# A minibinder against a thioredoxin-like protein

The target was a thioredoxin-like fold domain-containing protein from Candidatus Saccharibacteria.

Target sequence: MRVVVVYKQATDYARRVDEFLEDFKRQTGRELETLDPDTREGSGFAQTYDVVEYPTIIAISDDGQIQNQWKGLPLPTLSEVSYYV

Starting minibinder: GVIERAIRYARRHRREYRRSYRLIKRIARRIRELRGRGLSPKEKKALDSIENVLEALLKYAPGNPRLFHRKAARLLRRAEAI

Co-folded model of the target and the binder:
Amino acid sequence: MRVVVVYKQATDYARRVDEFLEDFKRQTGRELETLDPDTREGSGFAQTYDVVEYPTIIAISDDGQIQNQWKGLPLPTLSEVSYYV
Amino acid sequence: GVIERAIRYARRHRREYRRSYRLIKRIARRIRELRGRGLSPKEKKALDSIENVLEALLKYAPGNPRLFHRKAARLLRRAEAI
């Protein structure tokens, strides 16, 4: 199971995402994978999973099936996301 | 490269990937044709985008033949449009 956070740094929502990631690490001890859709890897990921809204948090099984997805704002709770890590 | 890795993966798992295998081979043929002629920077970027999706499929979705098939069909149409 992996959880990927797709977002862009230079946006009005980025601070909220950064705070979420910091809180998640503080409470769980884990860092979530992040991808910028304007990079080579992030673009490939976003096109593969049809991610067109940001921020998006997506939980994917080891075989690549979507288990849950949270599109846009507001962000989900830390508990909702930590269930998948 | 990534096309060859995708072909090998689909061949190794052909019970679930038969349709995807055929599509990926067609994509590979089209890419070879495109590379045999001069490509503009825009066309090279479009080709890179196709390879980025294949790389993501191999990294994030190994074992999801429905997703592979759906994206391979879209990628073939994109390759033929170049």

All structures and effects on binding described here were predicted by computation, and none was measured.

## The binder's loop and the contacts around target R40

The first variant, A61→H, ranked worse than the starting design, which remained the incumbent. Binder A61 sat in the loop between helices 3 and 4, just grazing target Y49, D63 and G64. With histidine there, the binder could not be placed reliably, perhaps because the ring needed more room than the methyl group it replaced.

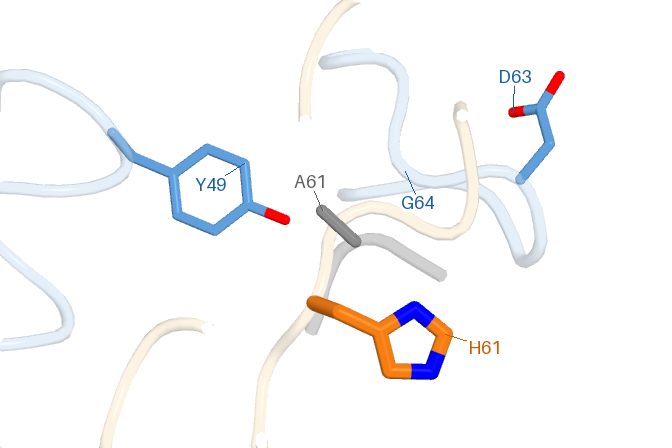
Binder A61→H beside target Y49, D63 and G64, with the old side chain in gray, the new one in orange and target residues in blue. Each close-up shows one of several predicted models, with close polar atoms joined by dashes; the text follows the consensus of the predictions, so the two can differ.

D48→E, in helix 3, made predicted binding far stronger. The aspartate had hardly reached target R40, whereas the glutamate lay against it and formed a salt bridge. Since both carry the same charge, the extra methylene probably supplied the missing reach. Binder Y60 also gained packing against target E33, and this variant became the incumbent.

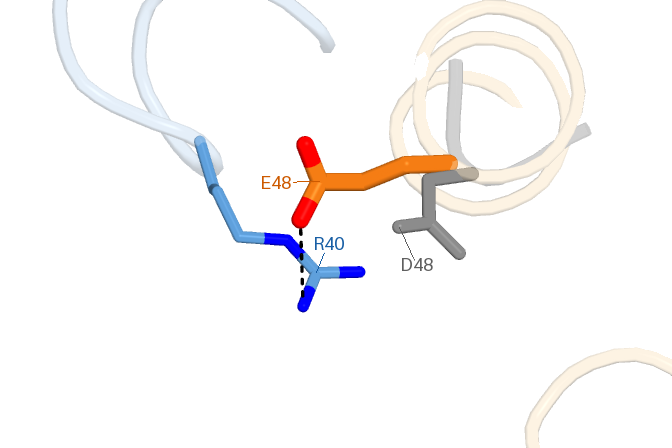
Binder D48→E beside target R40.

With E48→N, computed binding went down sharply. Asparagine, shorter and uncharged, kept no lasting contact with the target, and binder N52 lost a hydrogen bond to target R40 as well. Taken with the original aspartate, this suggested that a short side chain served the position poorly, charged or not.

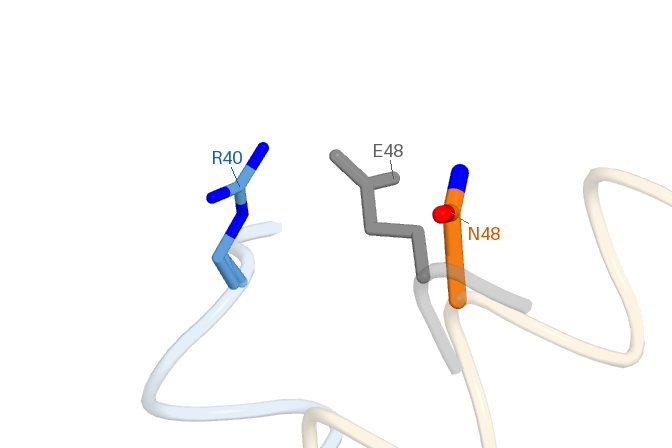
Binder E48→N beside target R40.

The triple variant E48→Q/E51→K/Y60→F ranked far worse. In the incumbent, binder E48 and E51 formed salt bridges with target R40, while binder Y60 hydrogen-bonded to target E33 and E41. The mutations neutralized one acid, reversed the charge of the other and removed the tyrosine hydroxyl. No dependable complex emerged, and the loss could not be assigned to any one change.

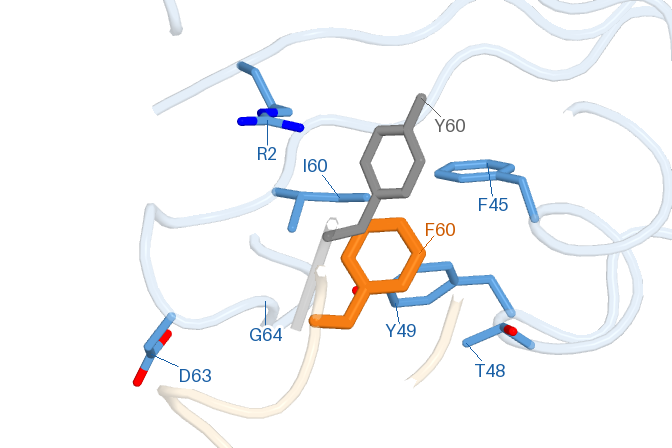
Binder Y60→F, overlaid on the earlier design's pose, among target residues including R2, F45, T48 and Y49.

## Helices 3 and 4 beside target Q47, T48 and D50

V53→Q was strongly disfavored by the calculation. The valine, in helix 3, had rested against target Q47, and the variant had no well-defined binding position. Although glutamine can form hydrogen bonds, a compact nonpolar group seemed to fit this spot better than a long, flexible amide.

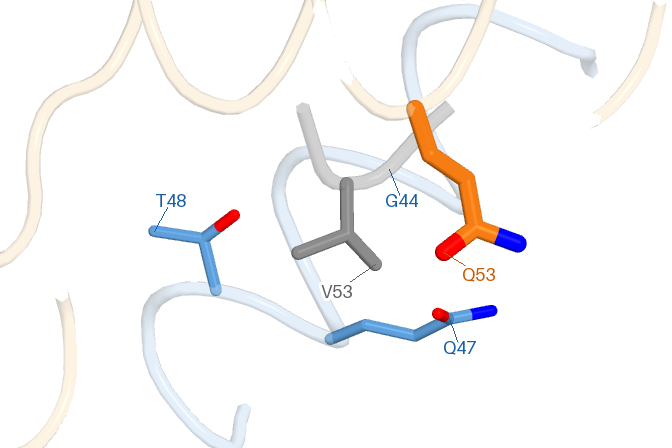
Binder V53→Q near target G44, Q47 and T48.

Predicted binding was far weaker for E48→W/V53→D/K71→L. Binder E48 had paired with target R40, and binder V53 had touched target Q47. Binder K71, in helix 4, had lain against target T48, hydrogen-bonded to the backbone of target Q47 and T48, and formed a salt bridge with target D50. With all three replaced, the binder's placement became uncertain, and their separate effects could not be told apart.

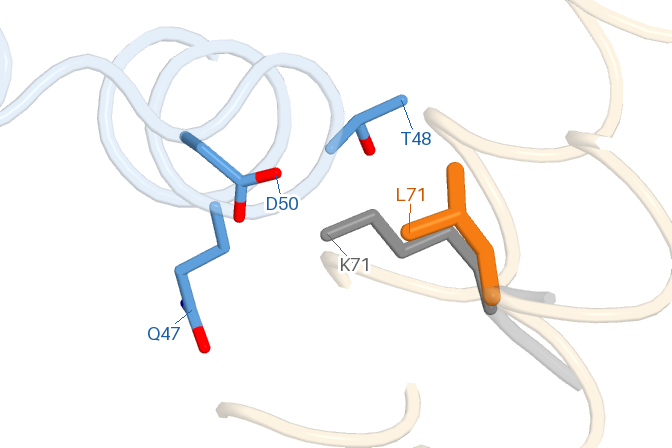
Binder K71→L from the triple variant, overlaid on the earlier design's pose, near target Q47, T48 and D50.

K71→D greatly reduced predicted binding and left no trustworthy model of the complex. Lysine had offered a positive charge to target D50 and hydrogen-bond donors to the nearby backbone. Aspartate offered neither, and its negative charge was probably repelled by target D50.

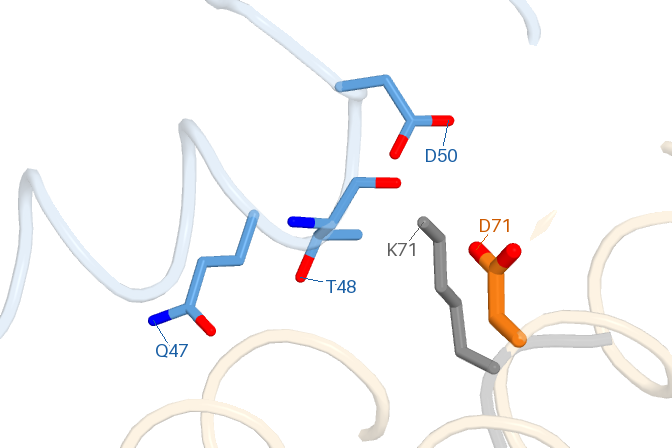
Binder K71→D, overlaid on the earlier design's pose, near target Q47, T48 and D50.

K71→N left predicted binding essentially unchanged. Asparagine still touched target T48 but gave up the salt bridge and the backbone hydrogen bonds. Its neighbors may have compensated, since binder L67 gained packing against target T48 and binder R70 gained a hydrogen bond to that residue's backbone. A positive charge at position 71 therefore appeared dispensable, though the incumbent kept its lysine.

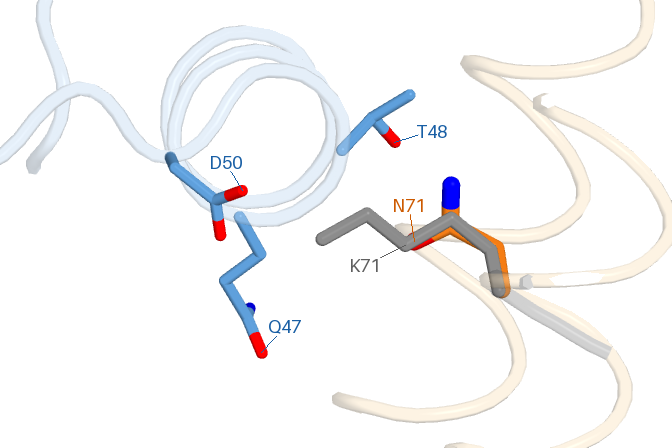
Binder K71→N near target Q47, T48 and D50.

## The end of helix 3

Y60→Q ranked far worse than the incumbent. The tyrosine had nestled against target R2, E33 and F45 while hydrogen-bonding to target E33 and E41. The glutamine variant could not be positioned with any certainty. An amide can make hydrogen bonds too, but it probably lacked the reach and the broad, flat packing surface of the tyrosine.

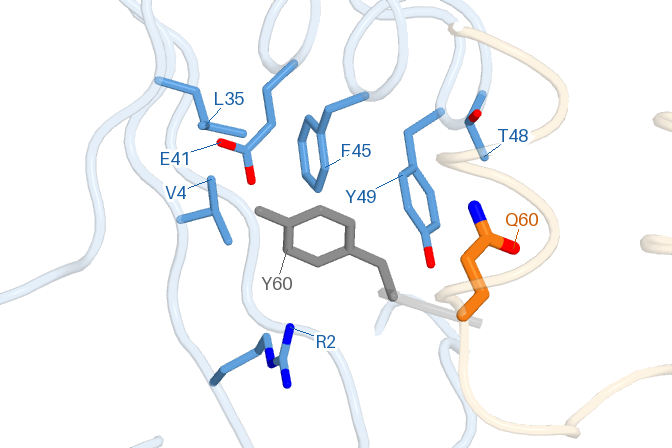
Binder Y60→Q, overlaid on the earlier design's pose, among target residues including R2, E41, F45 and Y49.

Computed binding fell steeply with L57→A. The leucine had leaned on target T48, whose methyl group offers a small nonpolar surface. Trimming it to alanine plausibly left a gap there, and the calculation found no convincing bound arrangement.

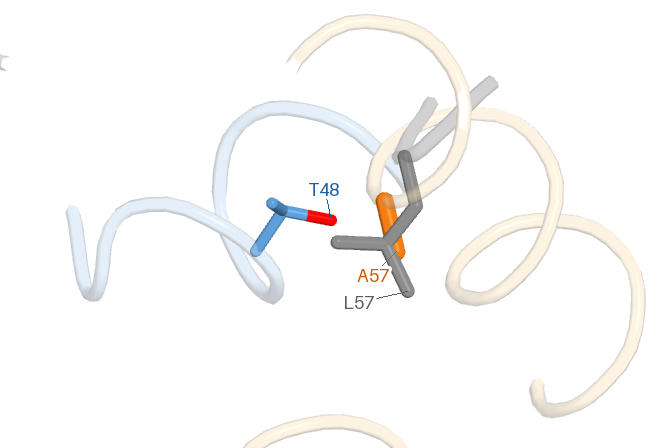
Binder L57→A, overlaid on the earlier design's pose, beside target T48.

The calculation also strongly disfavored L57→T, again without settling on a binding position. Threonine is larger than alanine, but it is shorter and more polar than leucine and less suited to a helix. Together, the two variants suggested that covering target T48 took a sizeable hydrophobic side chain.

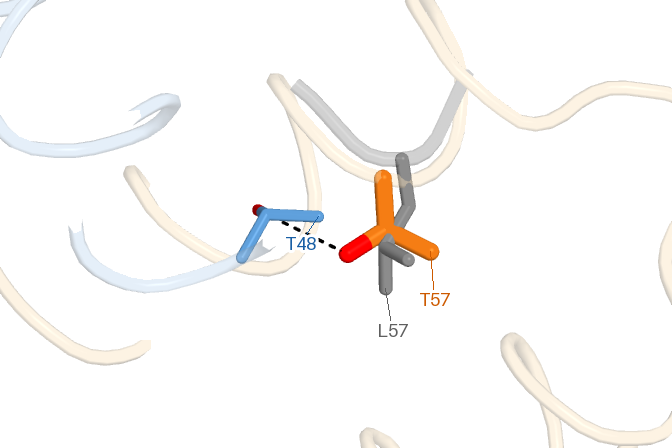
Binder L57→T beside target T48.

## The loop and helix 4

N64→H made predicted binding far weaker. Binder N64, in the loop, had hydrogen-bonded to the backbone of target G64, itself in a loop. The bulkier ring may not have fitted where the loops met, although the modelled complex was too uncertain to show this.

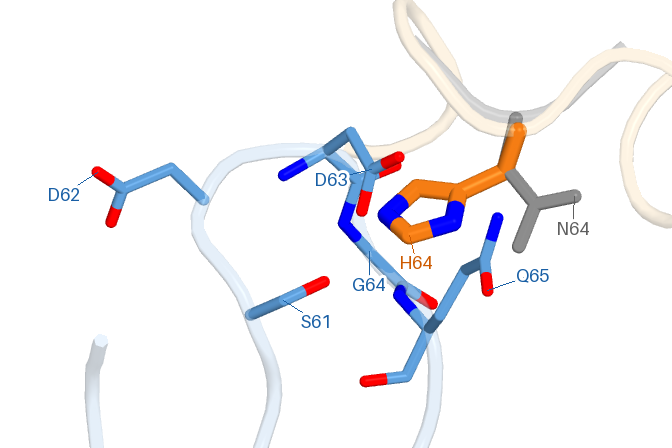
Binder N64→H, overlaid on the earlier design's pose, beside target residues S61 to Q65.

A61→Q ranked far worse. As with histidine, the alanine's light contact with target Y49, D63 and G64 gave way to an unreliable placement. Two different larger side chains had now lost ground, which suggested that alanine was useful here mainly for being small.

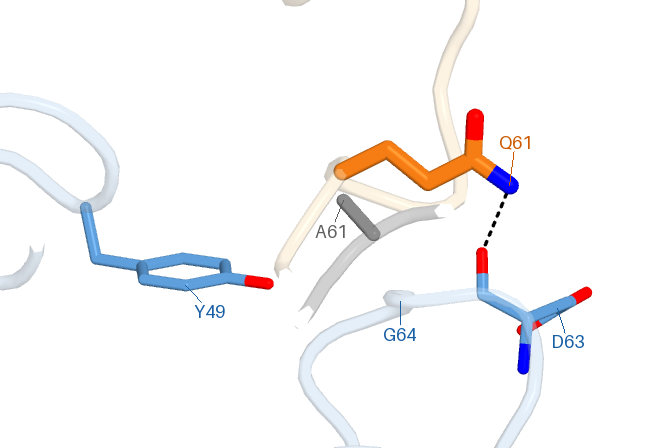
Binder A61→Q near target Y49, D63 and G64.

On its own, K71→L sent computed binding far down. Leucine kept the packing against target T48 but none of lysine's polar contacts. Binder N64 gained a hydrogen bond to the backbone of target D63, while binder L57 and L67 lost their packing against target T48 and Y49, respectively. Asparagine had shed the same polar contacts at no evident cost, so the trouble may have been a nonpolar group in a polar spot, or the disturbed packing around it.

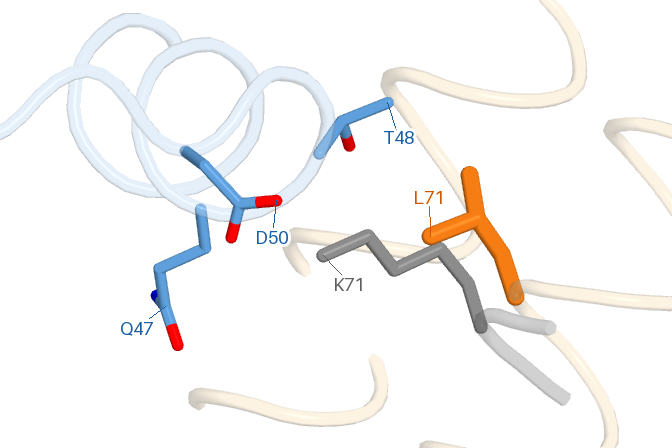
Binder K71→L near target Q47, T48 and D50.

Predicted binding was greatly reduced by N64→S. In place of the hydrogen bond to target G64, serine made one to target Q65 and a backbone-to-backbone bond with target D63. Binder K71, meanwhile, lost its bond to the backbone of target Q47. The binder may have shifted unfavorably, but these contacts did not explain so large a drop.

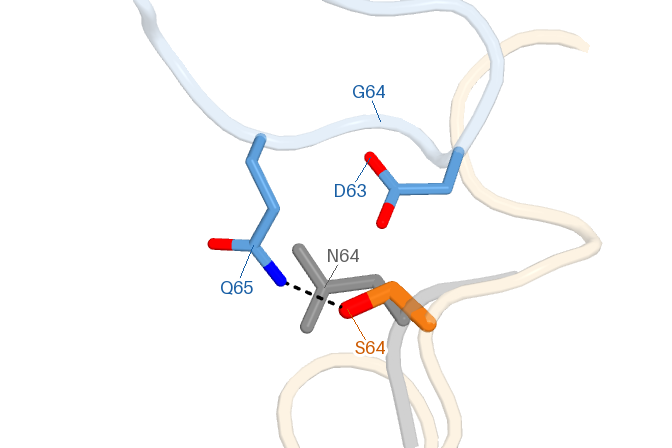
Binder N64→S near target D63, G64 and Q65.

R74→A, in helix 4, ranked about level with the incumbent and was not carried forward. The salt bridge to target D50 disappeared, as did the hydrogen bond from binder K71 to the backbone of target T48, while the backbone of binder Y60 gained one to target Y49. The arginine may have been redundant because binder K71 also paired with target D50.

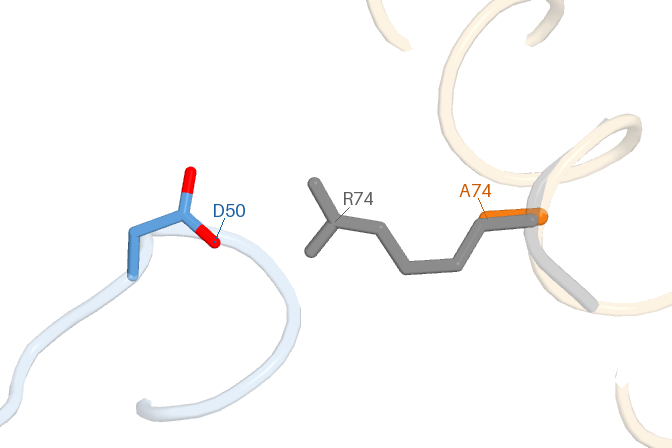
Binder R74→A beside target D50.

## Target R40, the binder's scaffold and the loop

N52→D, in helix 3, improved predicted binding, and the variant became the incumbent. Aspartate kept asparagine's packing against target R40 and exchanged the hydrogen bond for a salt bridge, adding charge with little change in shape. Binder E48 lost its own salt bridge to that arginine and hydrogen-bonded to it through the backbone instead. Position 52 may simply have been a better place from which to pair with it.

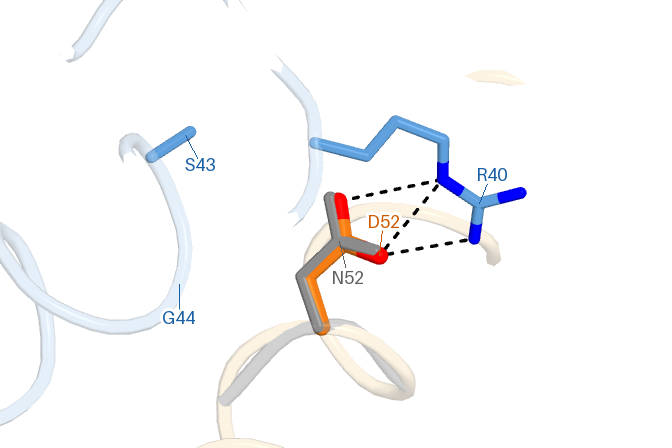
Binder N52→D near target R40, S43 and G44.

E4→D/R14→L/F68→W was favored by the calculation, and all three mutations passed into the new incumbent. They lay in helices 1, 2 and 4, respectively, and none made a persistent contact with the target before or after. At the interface, binder N64 gained packing against target G64. An indirect effect on the binder's fold was possible, but the contacts did not establish a cause or single out a mutation.

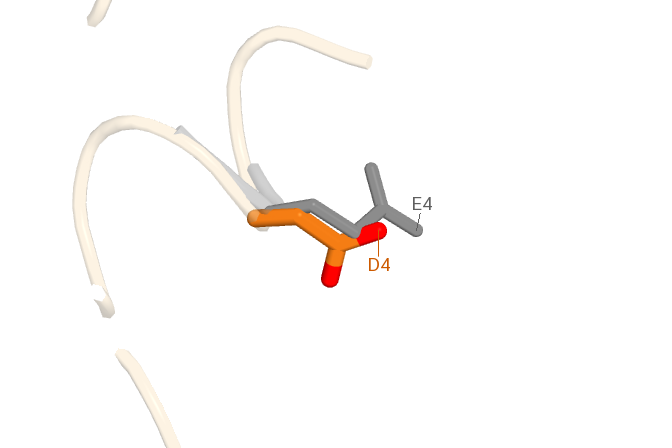
Binder E4→D, with no target residue near enough to be drawn.

For A56→N/A61→Y/G63→N, predicted binding was far weaker, and no reliable complex was found. Binder A56 had sat against target G44, binder A61 had skimmed target Y49, D63 and G64, and binder G63 had shared a backbone hydrogen bond with target D63. Each mutation enlarged a small residue close to the target, so crowding was a reasonable explanation, though no one change could be blamed.

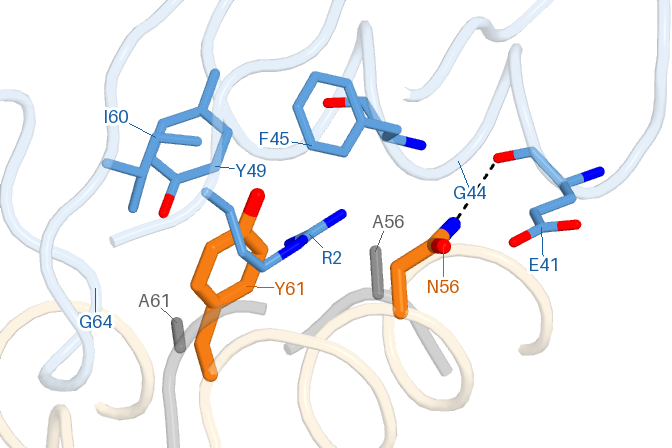
Binder A56→N/A61→Y among target residues including E41, G44, F45, Y49 and G64.

## The interface as a whole

The best design carried E4→D/R14→L/D48→E/N52→D/F68→W. It ranked far better than the starting design, and its interface was predicted with confidence.

Final minibinder: GVIDRAIRYARRHLREYRRSYRLIKRIARRIRELRGRGLSPKEKKALESIEDVLEALLKYAPGNPRLWHRKAARLLRRAEAI

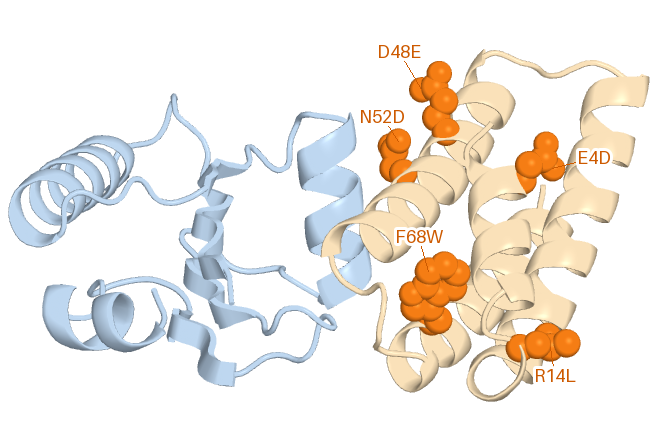
The final complex, with the target in pale blue, the binder in pale orange and the side chains that differ from the start as orange spheres.

The predictions favored an acidic cluster around target R40, with glutamate at binder position 48 and aspartate at 52, alongside binder E51, which was never mutated alone. Farther along helix 3, they favored a compact valine at 53 against target Q47, a larger hydrophobic leucine at 57 against target T48, and tyrosine at 60, combining aromatic packing with hydrogen bonds to target E33 and E41. In the binder's loop, they preferred a small alanine at 61 and asparagine at 64. Small residues at binder positions 56 and 63, like the three mutations away from the interface, were supported only by combined variants.

Helix 4 allowed more freedom near target D50, accepting lysine or asparagine at binder position 71 and, separately, arginine or alanine at 74. The choices the predictions disfavored in the binder were a short side chain at 48 or 57, glutamine at 53 or 60, added bulk at 61, histidine or serine at 64, and an acidic or hydrophobic replacement at 71.